A phenylalanine juts from one helix of the target, its ring offering a broad, oily surface for a partner to settle against. The target is an ATP-binding protein from an unclassified Methanocalculus, possibly just one domain of it, and the binder is a 68-residue minibinder. Nothing here has been measured: every structure and outcome comes from a prediction model.

The target sequence: MQMYTARNFPAGIENLPDVMGFLDSVLEEADIDGAPAFNLQLAVDEAFTNIASYAYEDEVGNVQIRISVNGEAVVVSLIDSGKPFDPLKIEPPDITLGIDERKVGGLGIYLIRKMTDSVTYERKDGQNILTMTKNREESI

The starting binder: DREERERERAKEYMQLMDAVFARLSREIREEASESGGDDAQVERFIRQVEARLRRLLDDLLRRLAEAQ

The predicted pose of the binder on its target:
């Protein structure tokens, strides 16, 4: 049992509801709910928000969302053609630092790592590719 | 019936968020024990995580209400 679907969205933050609706429809069709679905919803929200904030300086950029589902996991890739940016190189939050310093973006990737079983980054063919994997049968 | 399903789903999201926050709080305190952070700084970071999770939950709940 495998499912693959992909859809393009404008990279603006105002499109986050459409992105999340796409994810929700795929999870529902695959009968994925509970903690795995919830964690992945939070991770994709963070990942798209990061791309909308930094990937494009012009108003016309796109993000392709690819979702693969198999019997063990959901794999979500977010792909953009913006400037190179590897979010995994952002230092993890240092809890000994002041609050303002921790707001500079490390919190988002920290949460993505905590909500998924795997996250990887690749720059290929002029594209940033962020791939997150969440196991289907995991409790919180 | 649709309104009841939305209400039940919203309750589930809130319960799941509580569980996520409890897990992250525990993990943050464990990580802080390894790195030597003091209690006040650790609790400030946990509050930042809580605030971010609350905003994410609000987004989910808003979309649930709008999904008709």
């Amino acid at each position: 049992m495998q499912m693959y679907t992909a859809r393009n969205f404008p990279a603006g933050i105002e499109n986050l509801p459409d992105v999340m609706g796409f994810l929700d429809s795929v999870l529902e069709e695959a009968d994925i709910d509970g903690a795995p679905a919830f964690n992945l919803q939070l991770a994709v929200d963070e990942a798209f928000t990061n791309i909308a904030s930094y990937a494009y300086e012009d108003e016309v950029g796109n993000v392709q969302i690819r979702i693969s589902v198999n019997g063990e996991a959901v794999v979500v890739s977010l792909i953009d053609s913006g400037k190179p940016f590897d979010p995994l190189k952002i230092e993890p939050p240092d809890i000994t630092l002041g609050i303002d310093e921790r707001k500079v973006g490390g919190l988002g990737i920290y949460l993505i790592r905590k909500m998924t079983d795997s996250v990887t980054y690749e720059r290929k063919d002029g594209q940033n590719i962020l791939t997150m994997t969440k196991n289907r049968e995991e409790s919180i | 019936d649709r309104e009841e399903r939305e209400r039940e789903r919203a309750k589930e999201y809130m319960q799941l968020m509580d569980a996520v926050f409890a897990r992250l709080s525990r993990e943050i305190r464990e990580e802080a024990s390894e790195s030597g952070g003091d209690d006040a700084q650790v609790e400030r970071f946990i509050r930042q995580v809580e605030a971010r999770l609350r905003r994410l939950l609000d987004d989910l709940l808003r979309r649930l209400a709008e999904a008709q």

That ring is the target's Phe38, and both binder helices gather around it. The first also reaches the target's Lys114, through Glu27 and Glu31. The second lays Phe45 against the target's Pro93, Ile95, Leu107 and Tyr110, then runs past its acidic Asp45 and Glu46. Each variant adds mutations to the reference, the best binder so far, and is compared with it. The starting binder is the first reference.

A32I/R44K leaves the predicted chance of binding about where it was. The binder's Ile32 rests on the target's Ile95, as alanine did, so the extra bulk finds no new partner. Arg44 only grazed the target's Ile99, and the lysine replacing it makes no lasting contact.

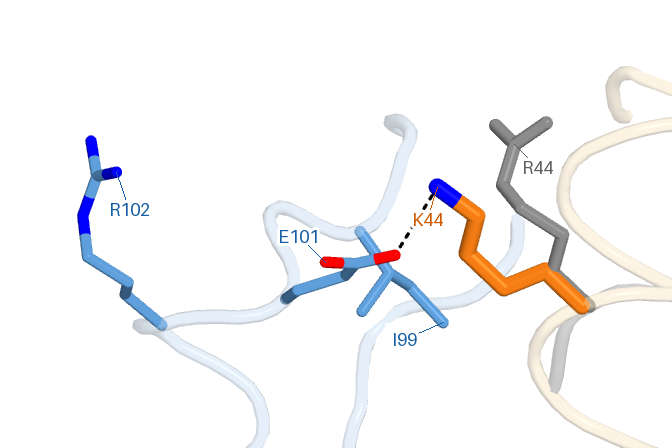
R44K near the target's Ile99, Glu101 and Arg102, with the old side chain gray, the new one orange and target residues blue. In every panel, a dashed line is a polar contact in that particular model; the description keeps to bonds found in a majority of the models.

With A32N/L56V, the model sees binding as no more or less likely. The polar Asn32 only skims the target's Ile95 and Thr96. Val56, shorter than leucine, keeps the target's Leu42 and Asp45 but no longer reaches Glu46. Other contacts come and go, and the reference stays.

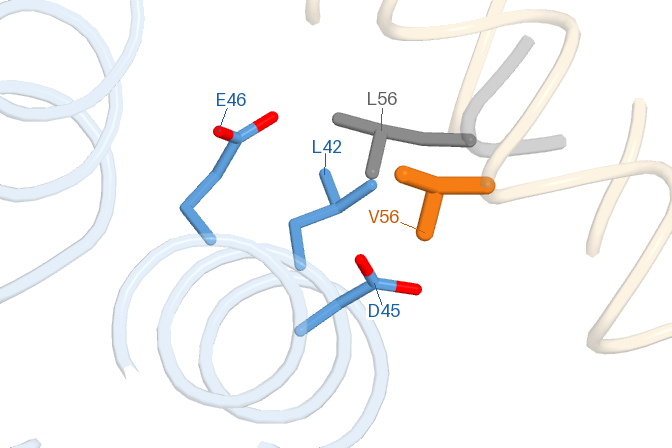
L56V beside the target's Leu42, Asp45 and Glu46.

V20H/F45I/R52K is less likely to bind, by the model. His20 adds a hydrogen bond to the target's Asn39, and Lys52 preserves arginine's salt bridge to the target's Glu46. Ile45, however, loses the target's Leu107 and Tyr110, both within reach of the phenylalanine ring. The binder's Arg23 and Glu31 also let go of the target's Lys114. The missing ring is a plausible cause, though the three mutations cannot be separated.

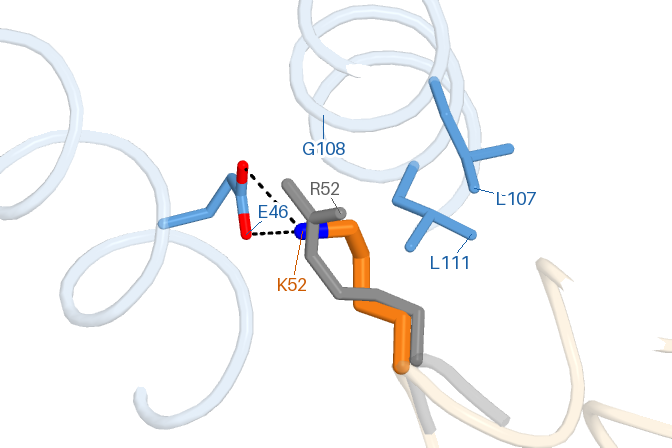
R52K with the target's Glu46, Leu107, Gly108 and Leu111.

E27F/L53V lowers the modelled likelihood of binding. Phe27 can lie against the target's Lys114, but it cannot pair with the charge as glutamate did. The binder's position 53 is a marginal contact before and after, while its Phe45 slips off the target's Tyr110. The lost salt bridge may be part of the cost.

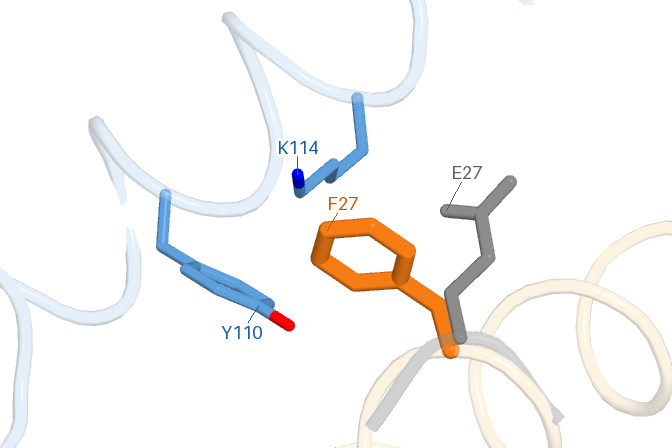
E27F next to the target's Tyr110 and Lys114.

The model also rates L16F/I28M/R44D less likely to bind. Phe16 covers the same target residues as leucine: Gly34, Ala35 and Phe38. Met28 leaves the target's Ile95 for Tyr110, and Asp44 settles against the target's Ile99. These modest shifts do not clearly explain the decline.

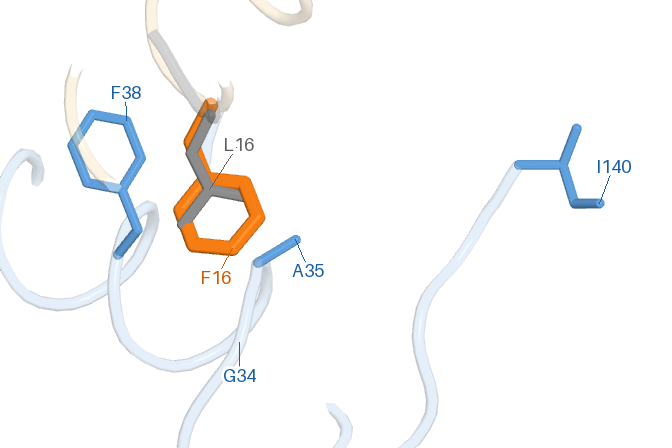
L16F against the target's Gly34, Ala35 and Phe38.

For R9V/F45I/L53M, predicted binding becomes less likely. The binder's position 9 has no steady contact either way, and position 53 stays peripheral. The large change is at 45, where isoleucine touches the target's Ile95 and Ile99 but gives up Pro93, Leu107 and Tyr110. A second decline involving F45I suggests that a short, branched side chain cannot span this patch as a flat ring does.

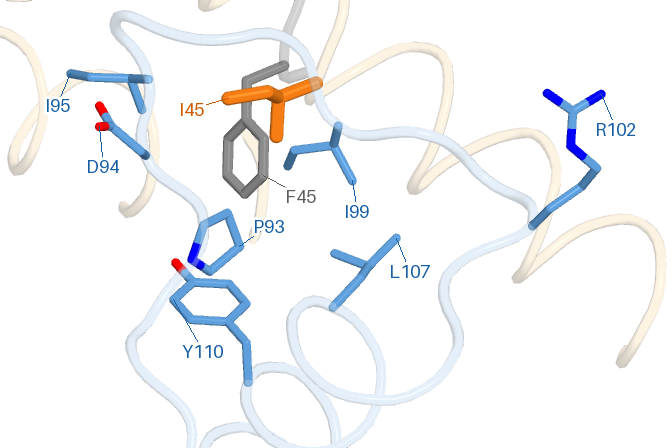
F45I among target residues including Pro93, Ile95, Ile99, Leu107 and Tyr110.

R44V/R52M makes little difference to the computed odds of binding. Val44 leans on the target's Ile99. Met52 gives up the salt bridge to the target's Glu46, yet still lies along Leu107 and Leu111 and adds Gly108. Much of arginine's contribution here may therefore come from its long hydrocarbon stem, which methionine can imitate.

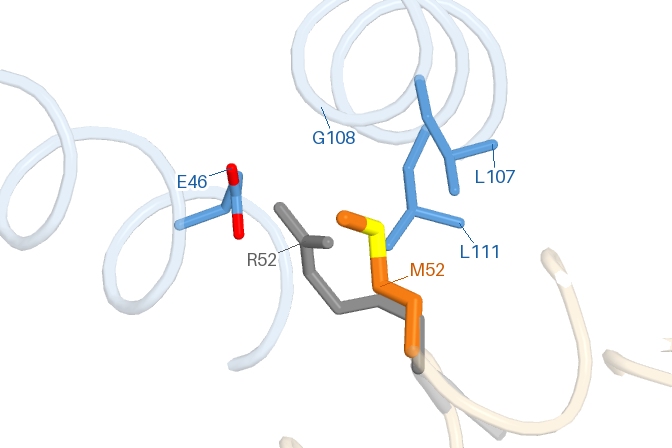
R52M beside the target's Glu46, Leu107, Gly108 and Leu111.

L24M/R52M/L60R comes out less likely to bind in the model. Met24 extends from the target's Lys114 to Leu111 and Met115, and Met52 sits much as it did in the previous variant. Arg60 abandons the target's Phe38, which leucine covered, for a salt bridge with Asp24 and a contact with Gln41. Since R52M was tolerated before, suspicion falls on the other two mutations. An exposed ion pair may be poor payment for uncovering a hydrophobic ring.

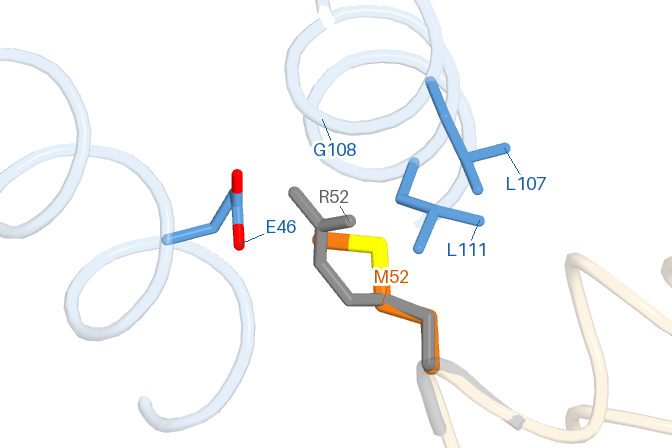
R52M in this variant, with the target's Glu46, Leu107, Gly108 and Leu111.

V42I/L56F/D59T is more likely to bind, by the model, and becomes the reference. The binder's position 42 still only brushes the target's Ile95. Phe56 keeps leucine's contacts with the target's Leu42 and Asp45 and trades Glu46 for Phe38 and Gln41, bringing two aromatic rings together. Meanwhile, the binder's Asp59 had placed a negative charge near the target's Asp45, and neutral threonine removes it. Better packing and less repulsion are both reasonable explanations, and either or both could be at work.

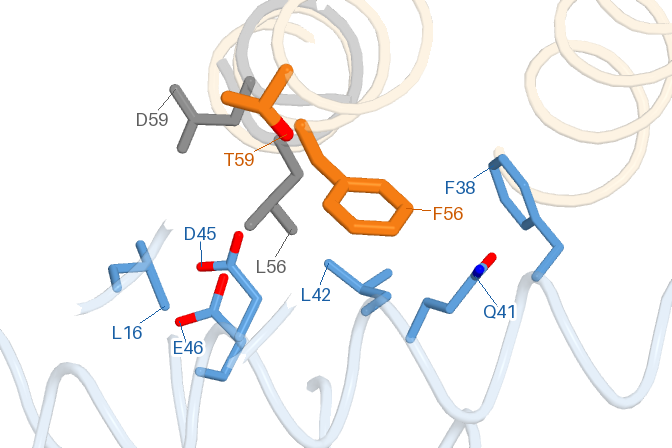
L56F and D59T with target residues including Phe38, Gln41, Leu42, Asp45 and Glu46.

Against this new reference, I28V/Q48E/R63A is about equally likely to bind, the model finds. Val28 moves from the target's Ile95 to Tyr110. At the binder's position 48, a hydrogen bond to the target's Arg102 becomes a salt bridge. Ala63 forfeits the salt bridge that arginine now makes with the target's Asp24, but the binder's Arg9 takes it over, perhaps cushioning the loss.

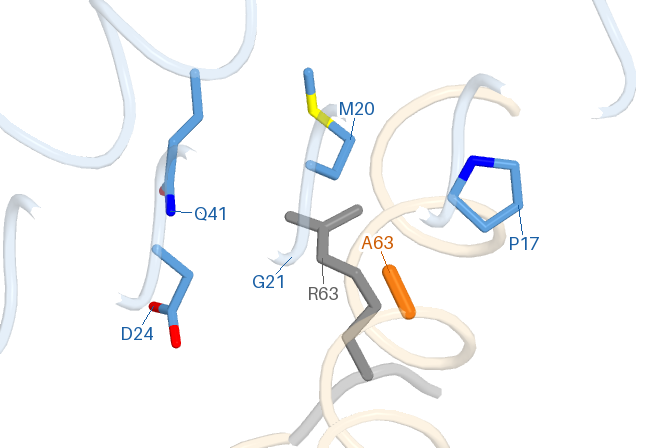
R63A near the target's Pro17, Met20, Gly21, Asp24 and Gln41.

E31F/L53M also leaves the predicted prospects of binding essentially unchanged. Phe31 swaps a salt bridge with the target's Lys114 for packing on Ile95, which the binder's Ala32 stops touching. Met53 makes firmer contact with the target's Leu42. Glu31 appears replaceable, at least with Glu27 still in place.

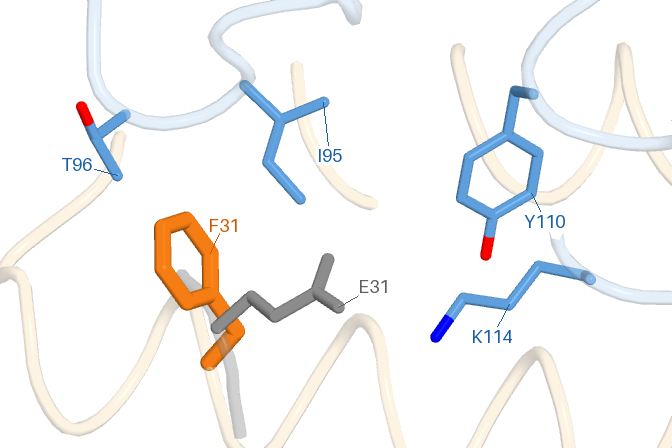
E31F with the target's Ile95, Thr96, Tyr110 and Lys114.

Under E27P/R52K, the modelled chance of binding falls. Lys52 reproduces arginine's contacts, salt bridge included. Pro27 has no steady partner, and the binder's Glu31 disengages too, leaving the target's Lys114 without either acid. Proline also lacks the backbone hydrogen that a helix needs, so it may distort this stretch and is the likelier culprit.

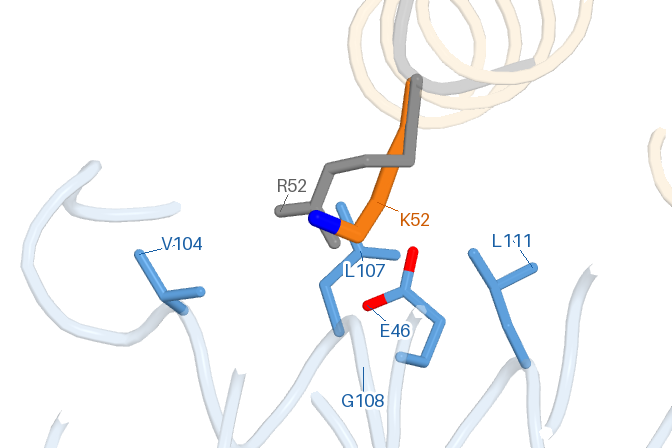
R52K alongside the target's Glu46, Val104, Leu107, Gly108 and Leu111.

E27Q/I28H/E31K is far less likely to bind, by the model, which can no longer place the binder with confidence. With no reliable new contacts, only the old ones offer clues. Both glutamates that paired with the target's Lys114 are gone, one replaced by a like charge, and a polar histidine replaces the isoleucine that lay on the target's Ile95. Together these changes probably spoil the match along this part of the first helix.

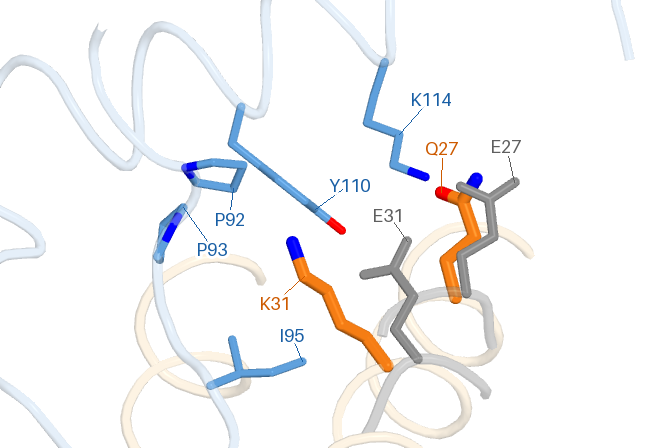
E31K and E27Q laid onto the earlier design's pose, near the target's Pro93, Ile95, Tyr110 and Lys114.

M17R/Q41H raises the predicted likelihood of binding and takes over as the reference. Arg17 has only a glancing contact with the target's Phe38, where methionine packed against it. The binder's Gln41 already lay on the target's Leu97 and Gly98 and hydrogen-bonded to the Gly98 backbone. His41 keeps all this and bonds to the Leu97 backbone as well. A firmer hold on that loop is an appealing explanation, although Arg17 may contribute in ways the contacts do not show.

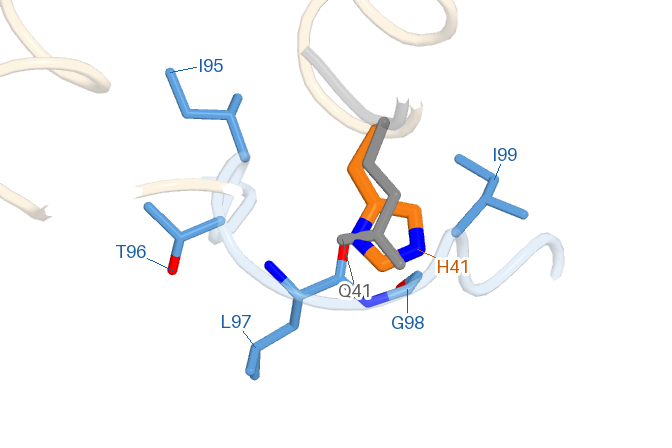
Q41H against the target's loop from Ile95 to Ile99.

The model gives G37A/E43Q/R63A much the same chance of binding as this reference. Ala37, in the binder's loop, rests on the target's Thr96, which glycine hardly reached, while position 43 stays out of contact. The binder's Arg9 again replaces Arg63 at the target's Asp24. His41 loses its hold on the target's Gly98, so gains and losses may cancel.

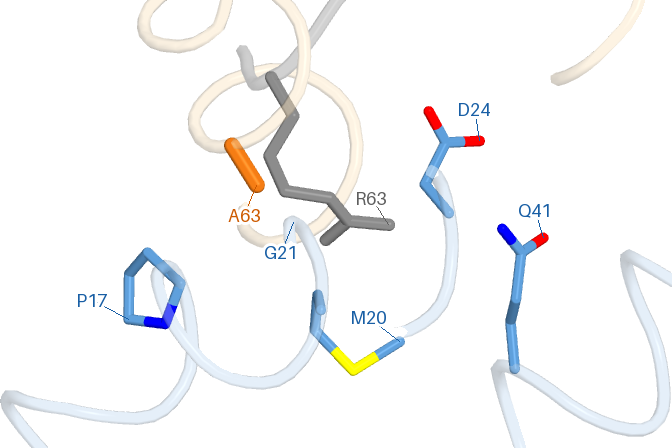
R63A with the target's Pro17, Met20, Gly21, Asp24 and Gln41.

G37A/Q48E brings no real shift in the computed likelihood of binding. Ala37 touches the target's Ile95 and Thr96. Glu48 forms a salt bridge with the target's Arg102, where glutamine in this reference only grazed Leu107. The added contacts earn nothing evident, possibly because water competes well for charges at the edge of an interface.

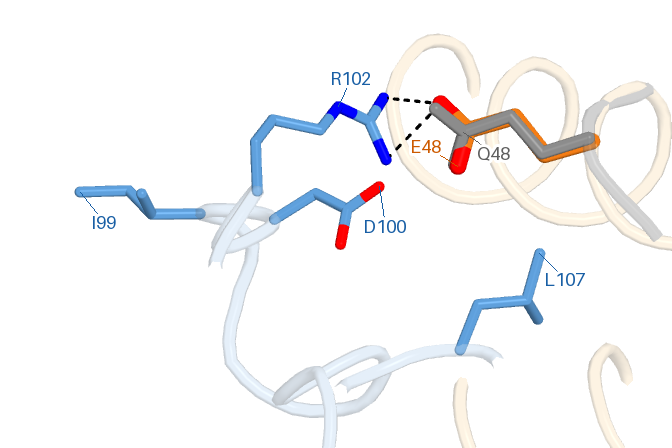
Q48E near the target's Ile99, Asp100, Arg102 and Leu107.

With V20P/L24V, binding becomes far less likely in the model. Pro20 still meets the target's Phe38 but loses Met115. Val24 drops leucine's contact with the target's Lys114 and scarcely reaches Met115. Proline can kink a helix and valine is a poorer helix former than leucine, so the damage probably involves the binder's shape as well as its packing.

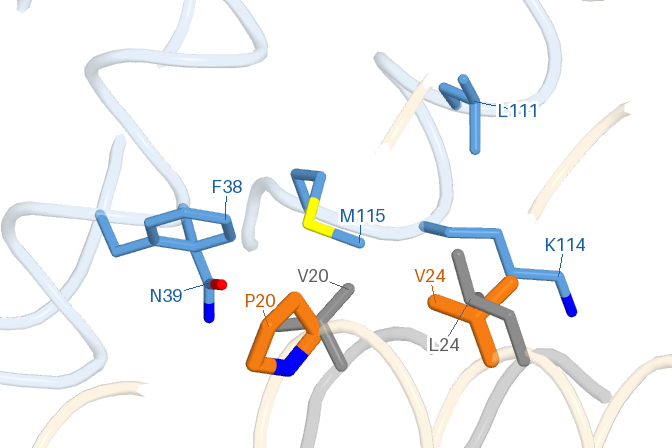
V20P and L24V facing the target's Phe38, Asn39, Leu111, Lys114 and Met115.

The best design overall carries V42I/L56F/D59T and M17R/Q41H. The model places it confidently and rates it more likely to bind than the starting binder.

Its sequence: DREERERERAKEYMQLRDAVFARLSREIREEASESGGDDAHIERFIRQVEARLRRFLDTLLRRLAEAQ

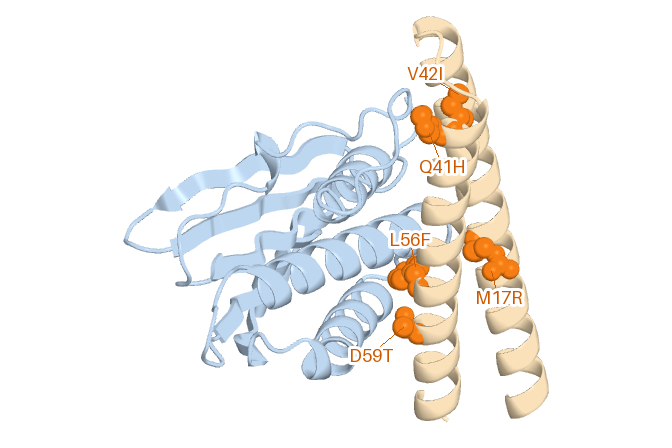
The final complex, with the target pale blue, the binder pale orange and the side chains that differ from the start as orange spheres.

The predictions favor a binder that surrounds the target's Phe38 with hydrophobic side chains: here Leu16, Val20, Phe56 and Leu60, with Val20 and Leu24 also covering the target's Met115. They favor an aromatic ring at binder position 45 to span the target's Pro93, Ile95, Leu107 and Tyr110. Position 52 seems to suit a long side chain lying along the target's Leu107 and Leu111, with or without a charge.

Among polar contacts, the favored pattern is acid facing the target's Lys114, especially from binder position 27, a neutral residue at 59 beside the target's Asp45, and a hydrogen-bond donor such as histidine at 41 for the target's Leu97 and Gly98 backbone. Salt bridges to the target's Asp24 or Arg102 bring no clear predicted gain. The changes to avoid are prolines in the first helix, stripping the acids from around the target's Lys114, shrinking the ring at 45, and trading cover on the target's Phe38 for a charge. Because the mutations always came in groups, each of these preferences remains an inference.